The target is the transcription regulator PadR N-terminal domain-containing protein from Thermoplasmatales.

Target sequence: MNSDPTRERILHGLITLYILKELVKRPMHGYELQKSMFETTGQALPQGSIYILLKTMKERGFVISESSVNEKGQQLTVYHITDAGKKFLCDHSQALQLARKIIDDLLSTVDIIENRN

Starting binder: NEFDIELEEDDTKEDIFHKFDRLALKFLDLVDEYAKKQPDGERIKKMLYSKMSSIFDNILGGNIFELSVKELKKGYKKFQKALKKEAKEIKKQ

Folding the sequences together gives this model.
């Protein structure tokens, strides 16, 4: 089935950390965060899902939003990471390092399999 | 009407993405204000948030970055129309 409670929990947490990681670089609009995810993974988040997640992150104190107006007069919303958001990202550093090692090992195994044809 | 964020002839993809952002946020703000007035407001908020995400997925499939400007404008108009319909239903409550 396309819905696995464990996968959904892992994906939600990883997307939260991904958004925080992007906002460490600079403040961003919602569409920019979704575009960044697409450029990294080949998959875009649904438009409404990113805004729901950002509202949840704002309620948890990980980000704040700021209104601005661009040169064409369009009203924009920009998200900034907070100190609490940075701490949340950093608190997951060891888990992320473990995940990276596991992923690298898995990919090495795939390379070995493909080269044994 | 707060959802009358109109497309312009010379809109770039970036302009249209900004308009998607504005529509989505205005709808979520409306949902927040409505939910504050309801006894089971958190359940209603989550339901209506999910409905907006589902509307977007049904119209655009979540991959707006590969669409042409023409396809984006068509999807935007459908999304705008669907959100206006939902907003009208919310305001009837």
């Amino acid at each position: 089935m396309n819905s696995d409670p464990t996968r959904e929990r892992i994906l939600h947490g990883l997307i939260t950390l991904y958004i925080l990681k992007e906002l460490v670089k600079r403040p961003m609009h919602g569409y920019e965060l979704q575009k960044s995810m697409f450029e990294t993974t080949g998959q875009a988040l649904p438009q409404g899902s990113i805004y729901i997640l950002l509202k949840t992150m704002k309620e948890r104190g990980f980000v704040i939003s700021e209104s601005s107006v661009n040169e064409k007069g369009q009203q924009l919303t920009v998200y900034h990471i907070t100190d609490a958001g940075k701490k949340f990202l950093c608190d997951h550093s060891q888990a992320l390092q473990l995940a990276r090692k596991i992923i690298d090992d898995l990919l090495s195994t795939v390379d070995i399999i493909e080269n044994r044809n | 009407n707060e959802f009358d964020i109109e497309l312009e002839e010379d809109d770039t993809k970036e302009d249209i993405f900004h308009k998607f952002d504005r529509l989505a946020l205005k709808f979520l703000d409306l949902v927040d204000e409505y939910a504050k007035k309801q006894p089971d407001g958190e359940r209603i908020k989550k339901m209506l948030y999910s409905k907006m995400s589902s509307i977007f997925d049904n119209i655009l499939g979540g991959n707006i970055f590969e669409l042409s400007v023409k396809e984006l404008k068509k999807g935007y108009k459908k999304f705008q129309k669907a959100l206006k319909k939902e907003a009208k239903e919310i305001k009837k409550q």

Every structure and binding outcome described here was predicted by computation, not measured.

The first mutant, E14F+D32E, was expected to bind about as well as its parent, the starting design. On the binder's first helix, F14 traded a hydrogen bond to target Y31 for packing against it. E32 kept the salt bridge to target K55 and also lay against that lysine, but sat near the like charge of target E59. Gains and costs may have cancelled, and neither swap was kept.

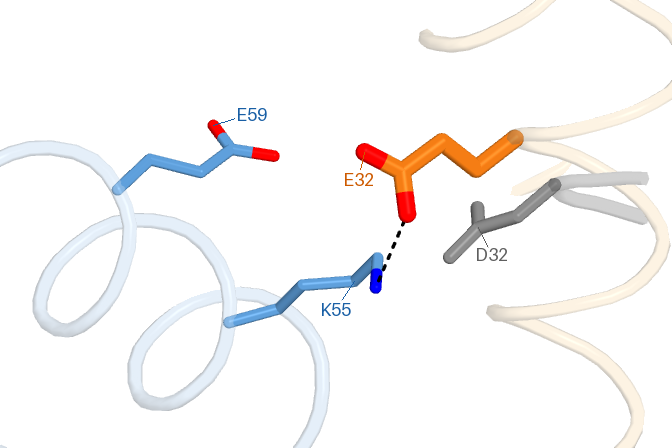
D32E beside target K55 and E59, with the old side chain in gray, the new one in orange and target residues in blue. The close-ups each come from a single predicted structure, whose polar contacts are dashed; only those that persist from model to model count as bonds in the text.

L28M+D57E also left predicted binding essentially unchanged. The flexible M28 reached target I52 as well as Y51 and K55. On the second helix, D57 had rested against target P46, whereas the longer E57 only grazed it. Binder E14 and D21 also lost their hydrogen bonds to target Y31, perhaps offsetting the extra packing.

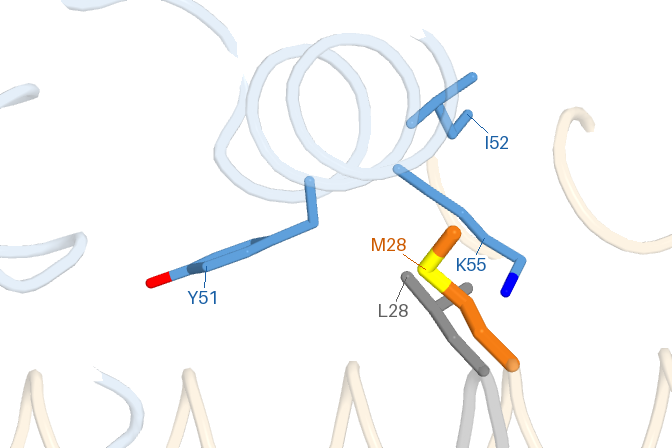
L28M with target Y51, I52 and K55.

With L25Y+I64M, the expected strength again matched the parent's. Y25 stayed against target Y51 and exchanged leucine's contact with T77 for a hydrogen bond to target Y79. In the binder's loop, M64 met target Q47 as isoleucine had. The new hydrogen bond came with fewer ties to target Y31, and the parent stayed in place.

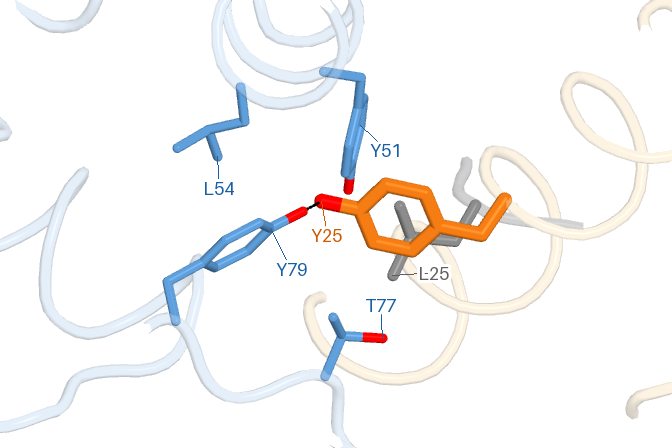
L25Y among target Y51, L54, T77 and Y79.

L28W+S53T was expected to be a weaker binder. W28 touched target Y51, I52 and K55, and T53 remained against target G48, but binder E14, H18 and D21 each lost an interaction with target Y31. The bulky indole or the branched threonine may have shifted the helices, although similar losses had been tolerated in the previous mutant.

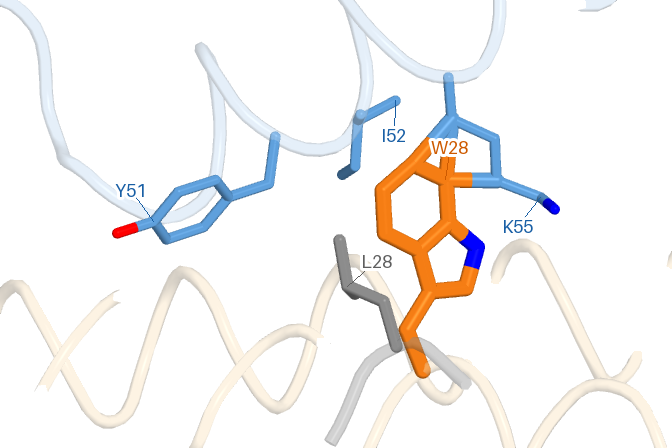
L28W next to target Y51, I52 and K55.

No clear change in binding was predicted for H18I+R22L. Histidine had lain against target H29, Y31 and L76, while isoleucine kept L76 and met Q74 instead of the two rings. L22 contacted target Q75, as arginine had. This patch seemed to accept aliphatic side chains without rewarding them.

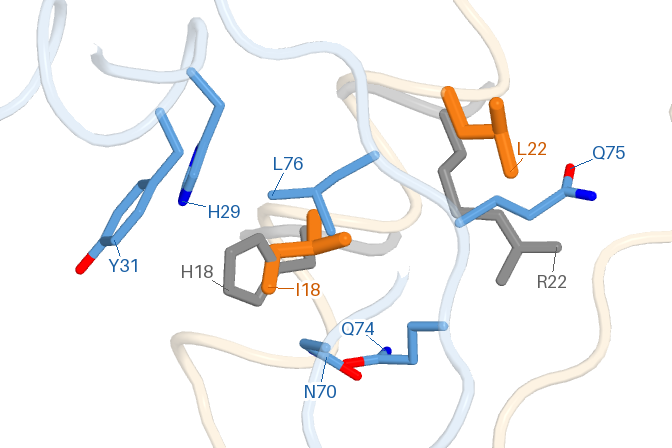
H18I+R22L with target H29, Y31, Q74, Q75 and L76.

R22N+S50N was expected to be a stronger binder and became the parent. Where arginine had leaned on target Q75, N22 hydrogen-bonded to its backbone, and binder H18 gained contact with target Q74. A short amide suits the exposed backbone of a strand, which makes this a plausible source of the gain. Position 50 only brushed target I52 before and after, but the two swaps were not tested separately.

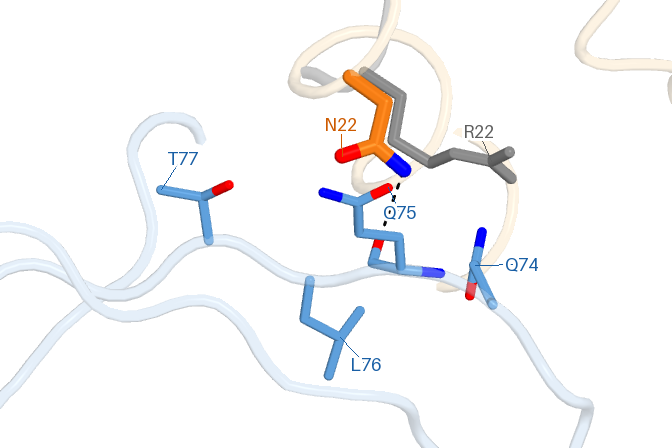
R22N alongside target Q74, Q75, L76 and T77.

Against this new parent, E14M+Y49W came out about level in predicted binding. M14 gave up the hydrogen bond to target Y31 and hardly reached that residue. W49 covered target I52 and K55 just as tyrosine had, suggesting that either aromatic ring could serve there.

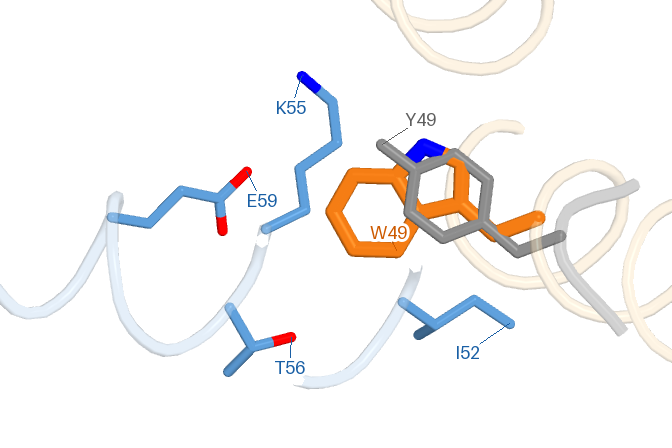
Y49W near target I52, K55, T56 and E59.

A weaker binder was expected from D21G+M52D. D21 had hydrogen-bonded to the backbone of target G30 and Y31 and to Y51, while fitting closely against them. Glycine, with no side chain, lost that network. D52 meanwhile put a charge near target G48 with no evident partner. Either the missing anchor or the cost of shielding an acid from water could account for the decline.

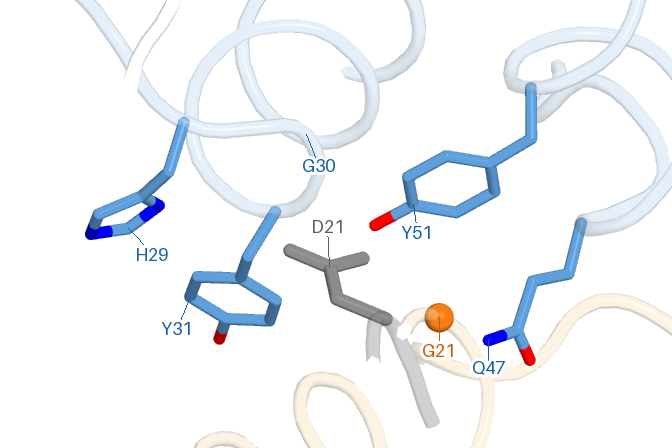
D21G with target G30, Y31, Q47 and Y51.

L25A+N63S made little difference to expected binding. Alanine gave up leucine's contacts with target Y51 and T77, while S63 still met target F38 and binder I64 gained a backbone hydrogen bond to target Q47. The leucine therefore looked dispensable, unless the loop had compensated for it.

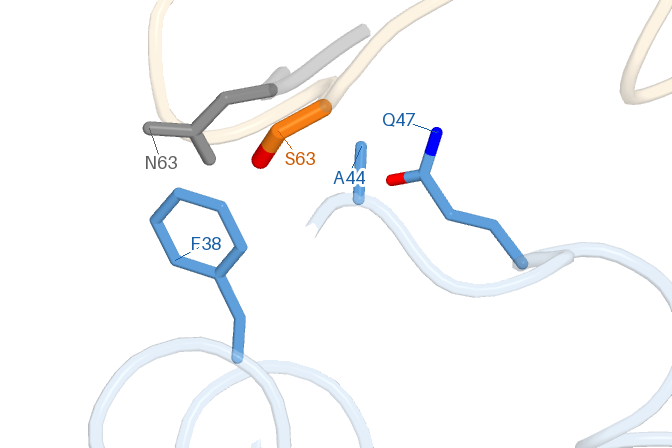
N63S beside target F38, A44 and Q47.

K19T+A24M was predicted to bind more weakly than the parent. T19 replaced packing against target Q74 with a hydrogen bond. The larger M24 stayed on target Y51, but binder L25 lost that ring and binder D21 lost its hold on target G30. Disturbance around D21 may have outweighed the new salt bridges from binder D10 and D11 to target K72.

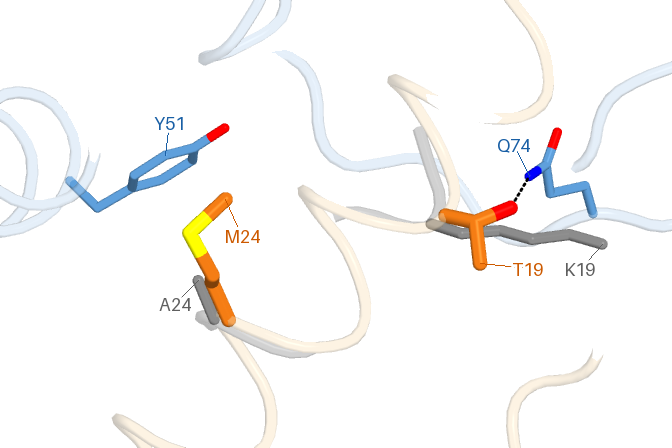
K19T+A24M with target Y51 and Q74.

N22R+A24M was likewise expected to be a weaker binder. Restoring arginine removed the hydrogen bond to the backbone of target Q75, and binder H18 let go of target Q74, undoing the contacts gained earlier. M24 again met target Y51 while binder L25 lost it, and binder S53 lost its hydrogen bond to the backbone of target S49. The result fitted a useful role for N22 without isolating it.

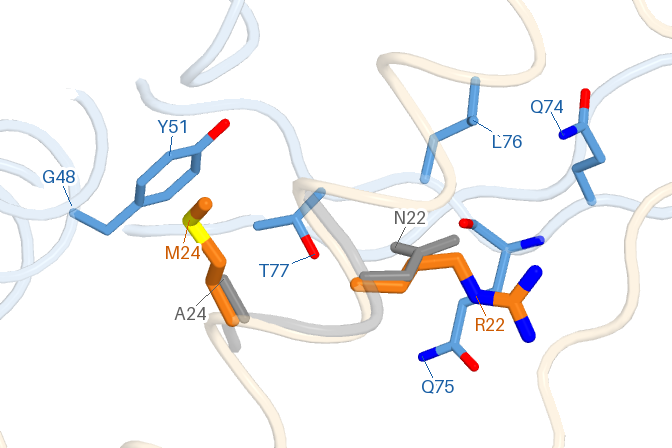
N22R+A24M among target Y51, Q74, Q75 and T77.

For A24M+S53A, predicted binding stayed close to the parent's. M24 once more contacted target Y51 as binder L25 lost it, so that exchange alone seemed insufficient to explain the two preceding declines. A53 could not hydrogen-bond to target S49 but still sat against G48, suggesting that small size mattered more there than the hydroxyl.

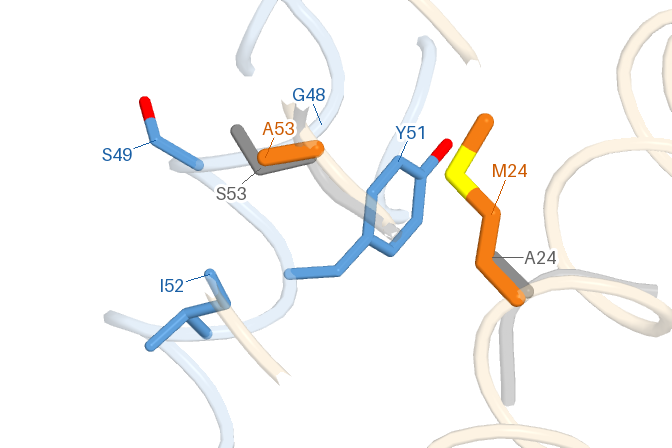
A24M+S53A with target G48, S49, Y51 and I52.

F17Y+S53G was expected to be neither stronger nor weaker. Y17 preserved the aromatic contact with target Y31. G53 lost the hydrogen bond to target S49 and most of its contact with G48, while binder I64 gained a backbone hydrogen bond to target Q47. A very small residue again appeared acceptable at 53, but neither swap was carried forward from this mutant.

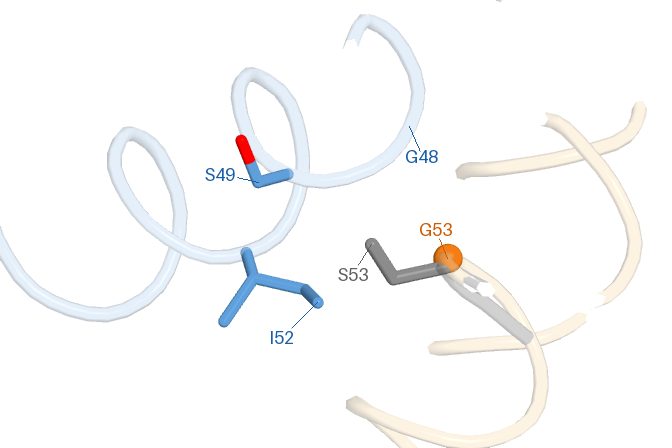
S53G facing target G48, S49 and I52.

The prediction for D15L+M52E was a weaker binder. L15 kept the backbone hydrogen bond to target Q74 but lost the salt bridge to K72, which paired with binder D10 instead. E52 only skimmed target G48, and binder Y49 and F56 lost contact with target K55 and G48, respectively. Both mutants with an acid at 52 had now fared worse, though each had also removed a well-connected aspartate, leaving the cause uncertain.

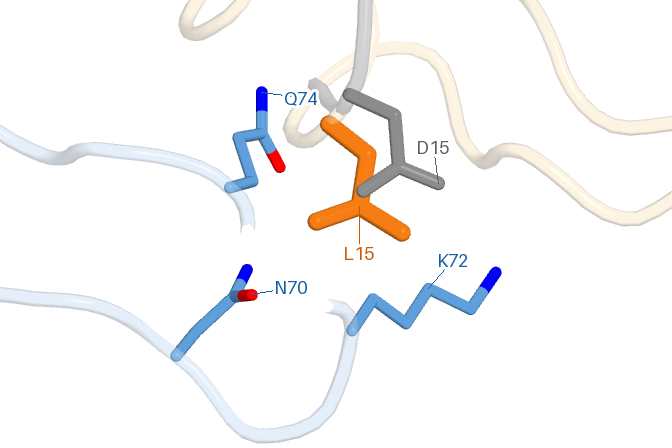
D15L near target N70, K72 and Q74.

Expected binding held steady with F17W+D57N. W17 lay against target Y31, as the smaller rings had. N57 kept a hydrogen bond to the backbone of target G48 but lost aspartate's interactions with P46 and Q47. Binder F65 gained contact with target F38 and A44, which may have made up the difference.

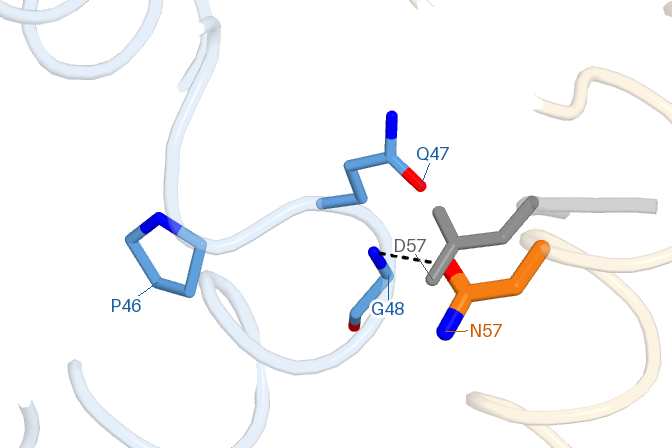
D57N beside target P46, Q47 and G48.

F17Y+G62P was expected to be a stronger binder and took over as the parent. Y17 remained against target Y31. P62 gave up glycine's backbone hydrogen bond to target Q47 and settled against Q43, while binder N63 and I64 formed backbone hydrogen bonds to Q47. Proline restricts the backbone and may have held the loop in a favorable shape. F17Y had brought no gain alongside S53G, which pointed toward the proline without proving it responsible.

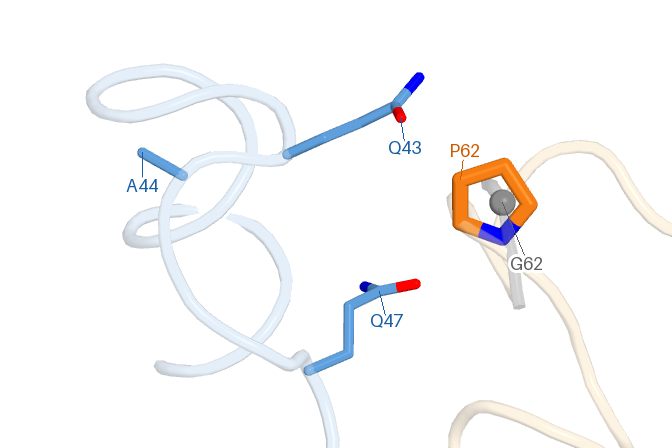
G62P with target Q43, A44 and Q47.

L28M+F56H was predicted to bind much like this parent. M28 kept leucine's contacts with target Y51 and K55. H56 stayed against target Q47 and G48 and added hydrogen bonds to Q34 and the G48 backbone, but lost phenylalanine's contact with Y51. The polar gains may only have repaid the lost packing and the cost of taking histidine out of water.

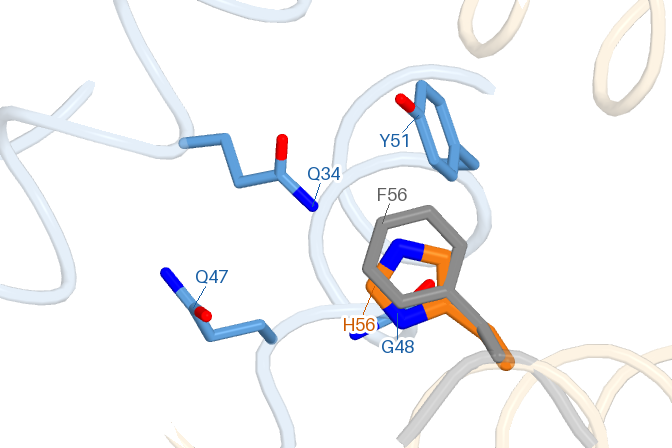
F56H among target Q34, Q47, G48 and Y51.

S53A+I64M brought no appreciable change in expected binding, and the parent was retained. A53 again kept contact with target G48 without the hydrogen bond to S49. M64 added side-chain contact with target Q47 to its backbone hydrogen bond. Binder G61 replaced N63 as a partner for Q47, and binder P62 left target Q43, so the loop appeared to rearrange without net benefit.

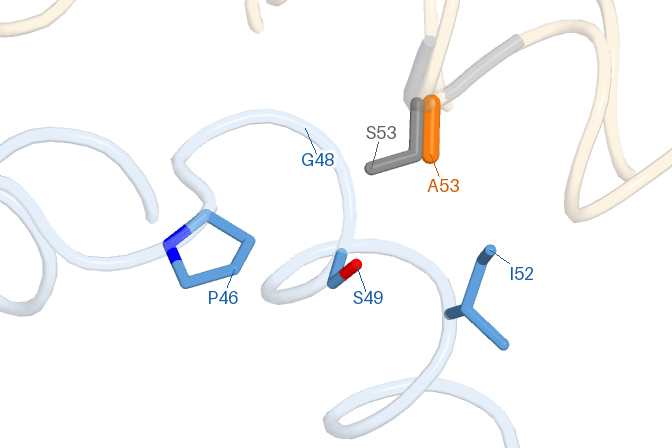
S53A near target P46, G48, S49 and I52.

The best design overall carried F17Y+R22N+S50N+G62P. It was expected to be a far stronger binder than the starting design, and its interface was predicted with confidence.

Final binder: NEFDIELEEDDTKEDIYHKFDNLALKFLDLVDEYAKKQPDGERIKKMLYNKMSSIFDNILGPNIFELSVKELKKGYKKFQKALKKEAKEIKKQ

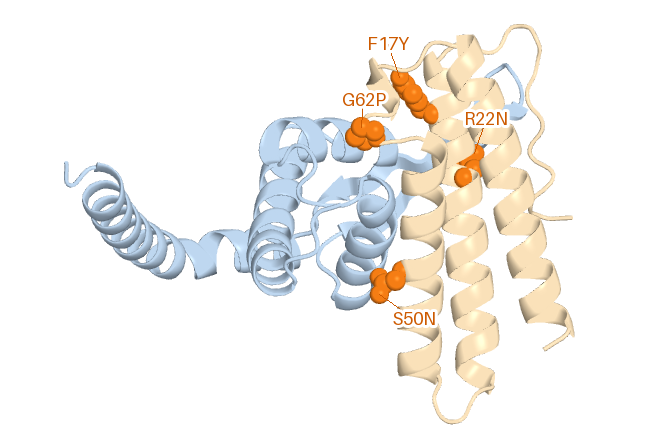
The whole final complex, with the target in pale blue, the binder in pale orange and side chains that differ from the start as orange spheres.

Taken together, the predictions favored a binder that met the target's exposed backbone with short polar side chains: D21 at target G30 and Y31, N22 at target Q75, and aspartate or asparagine at 57 by target G48. Around these, they favored an aromatic ring at 17 against target Y31, another at 49 over target I52 and K55, and leucine or methionine at 28 against target Y51. Phenylalanine or histidine at 56 and a small residue at 53 suited the close approach to target G48. The preferred loop had proline at 62, backbone hydrogen bonds to target Q47, and F65 against target Y31, Q34 and K35. Complementary charges completed the interface, pairing binder D15 with target K72, binder D29 and D32 with target K55, and binder K45 with target E59.

The predictions argued against removing binder D15, D21 or N22, placing an acid at 52, or introducing L28W+S53T or K19T+A24M, although each warning came from paired swaps. Larger hydrophobic side chains at existing contacts brought no predicted gain, whereas both improvements came with new hydrogen bonds involving the backbone.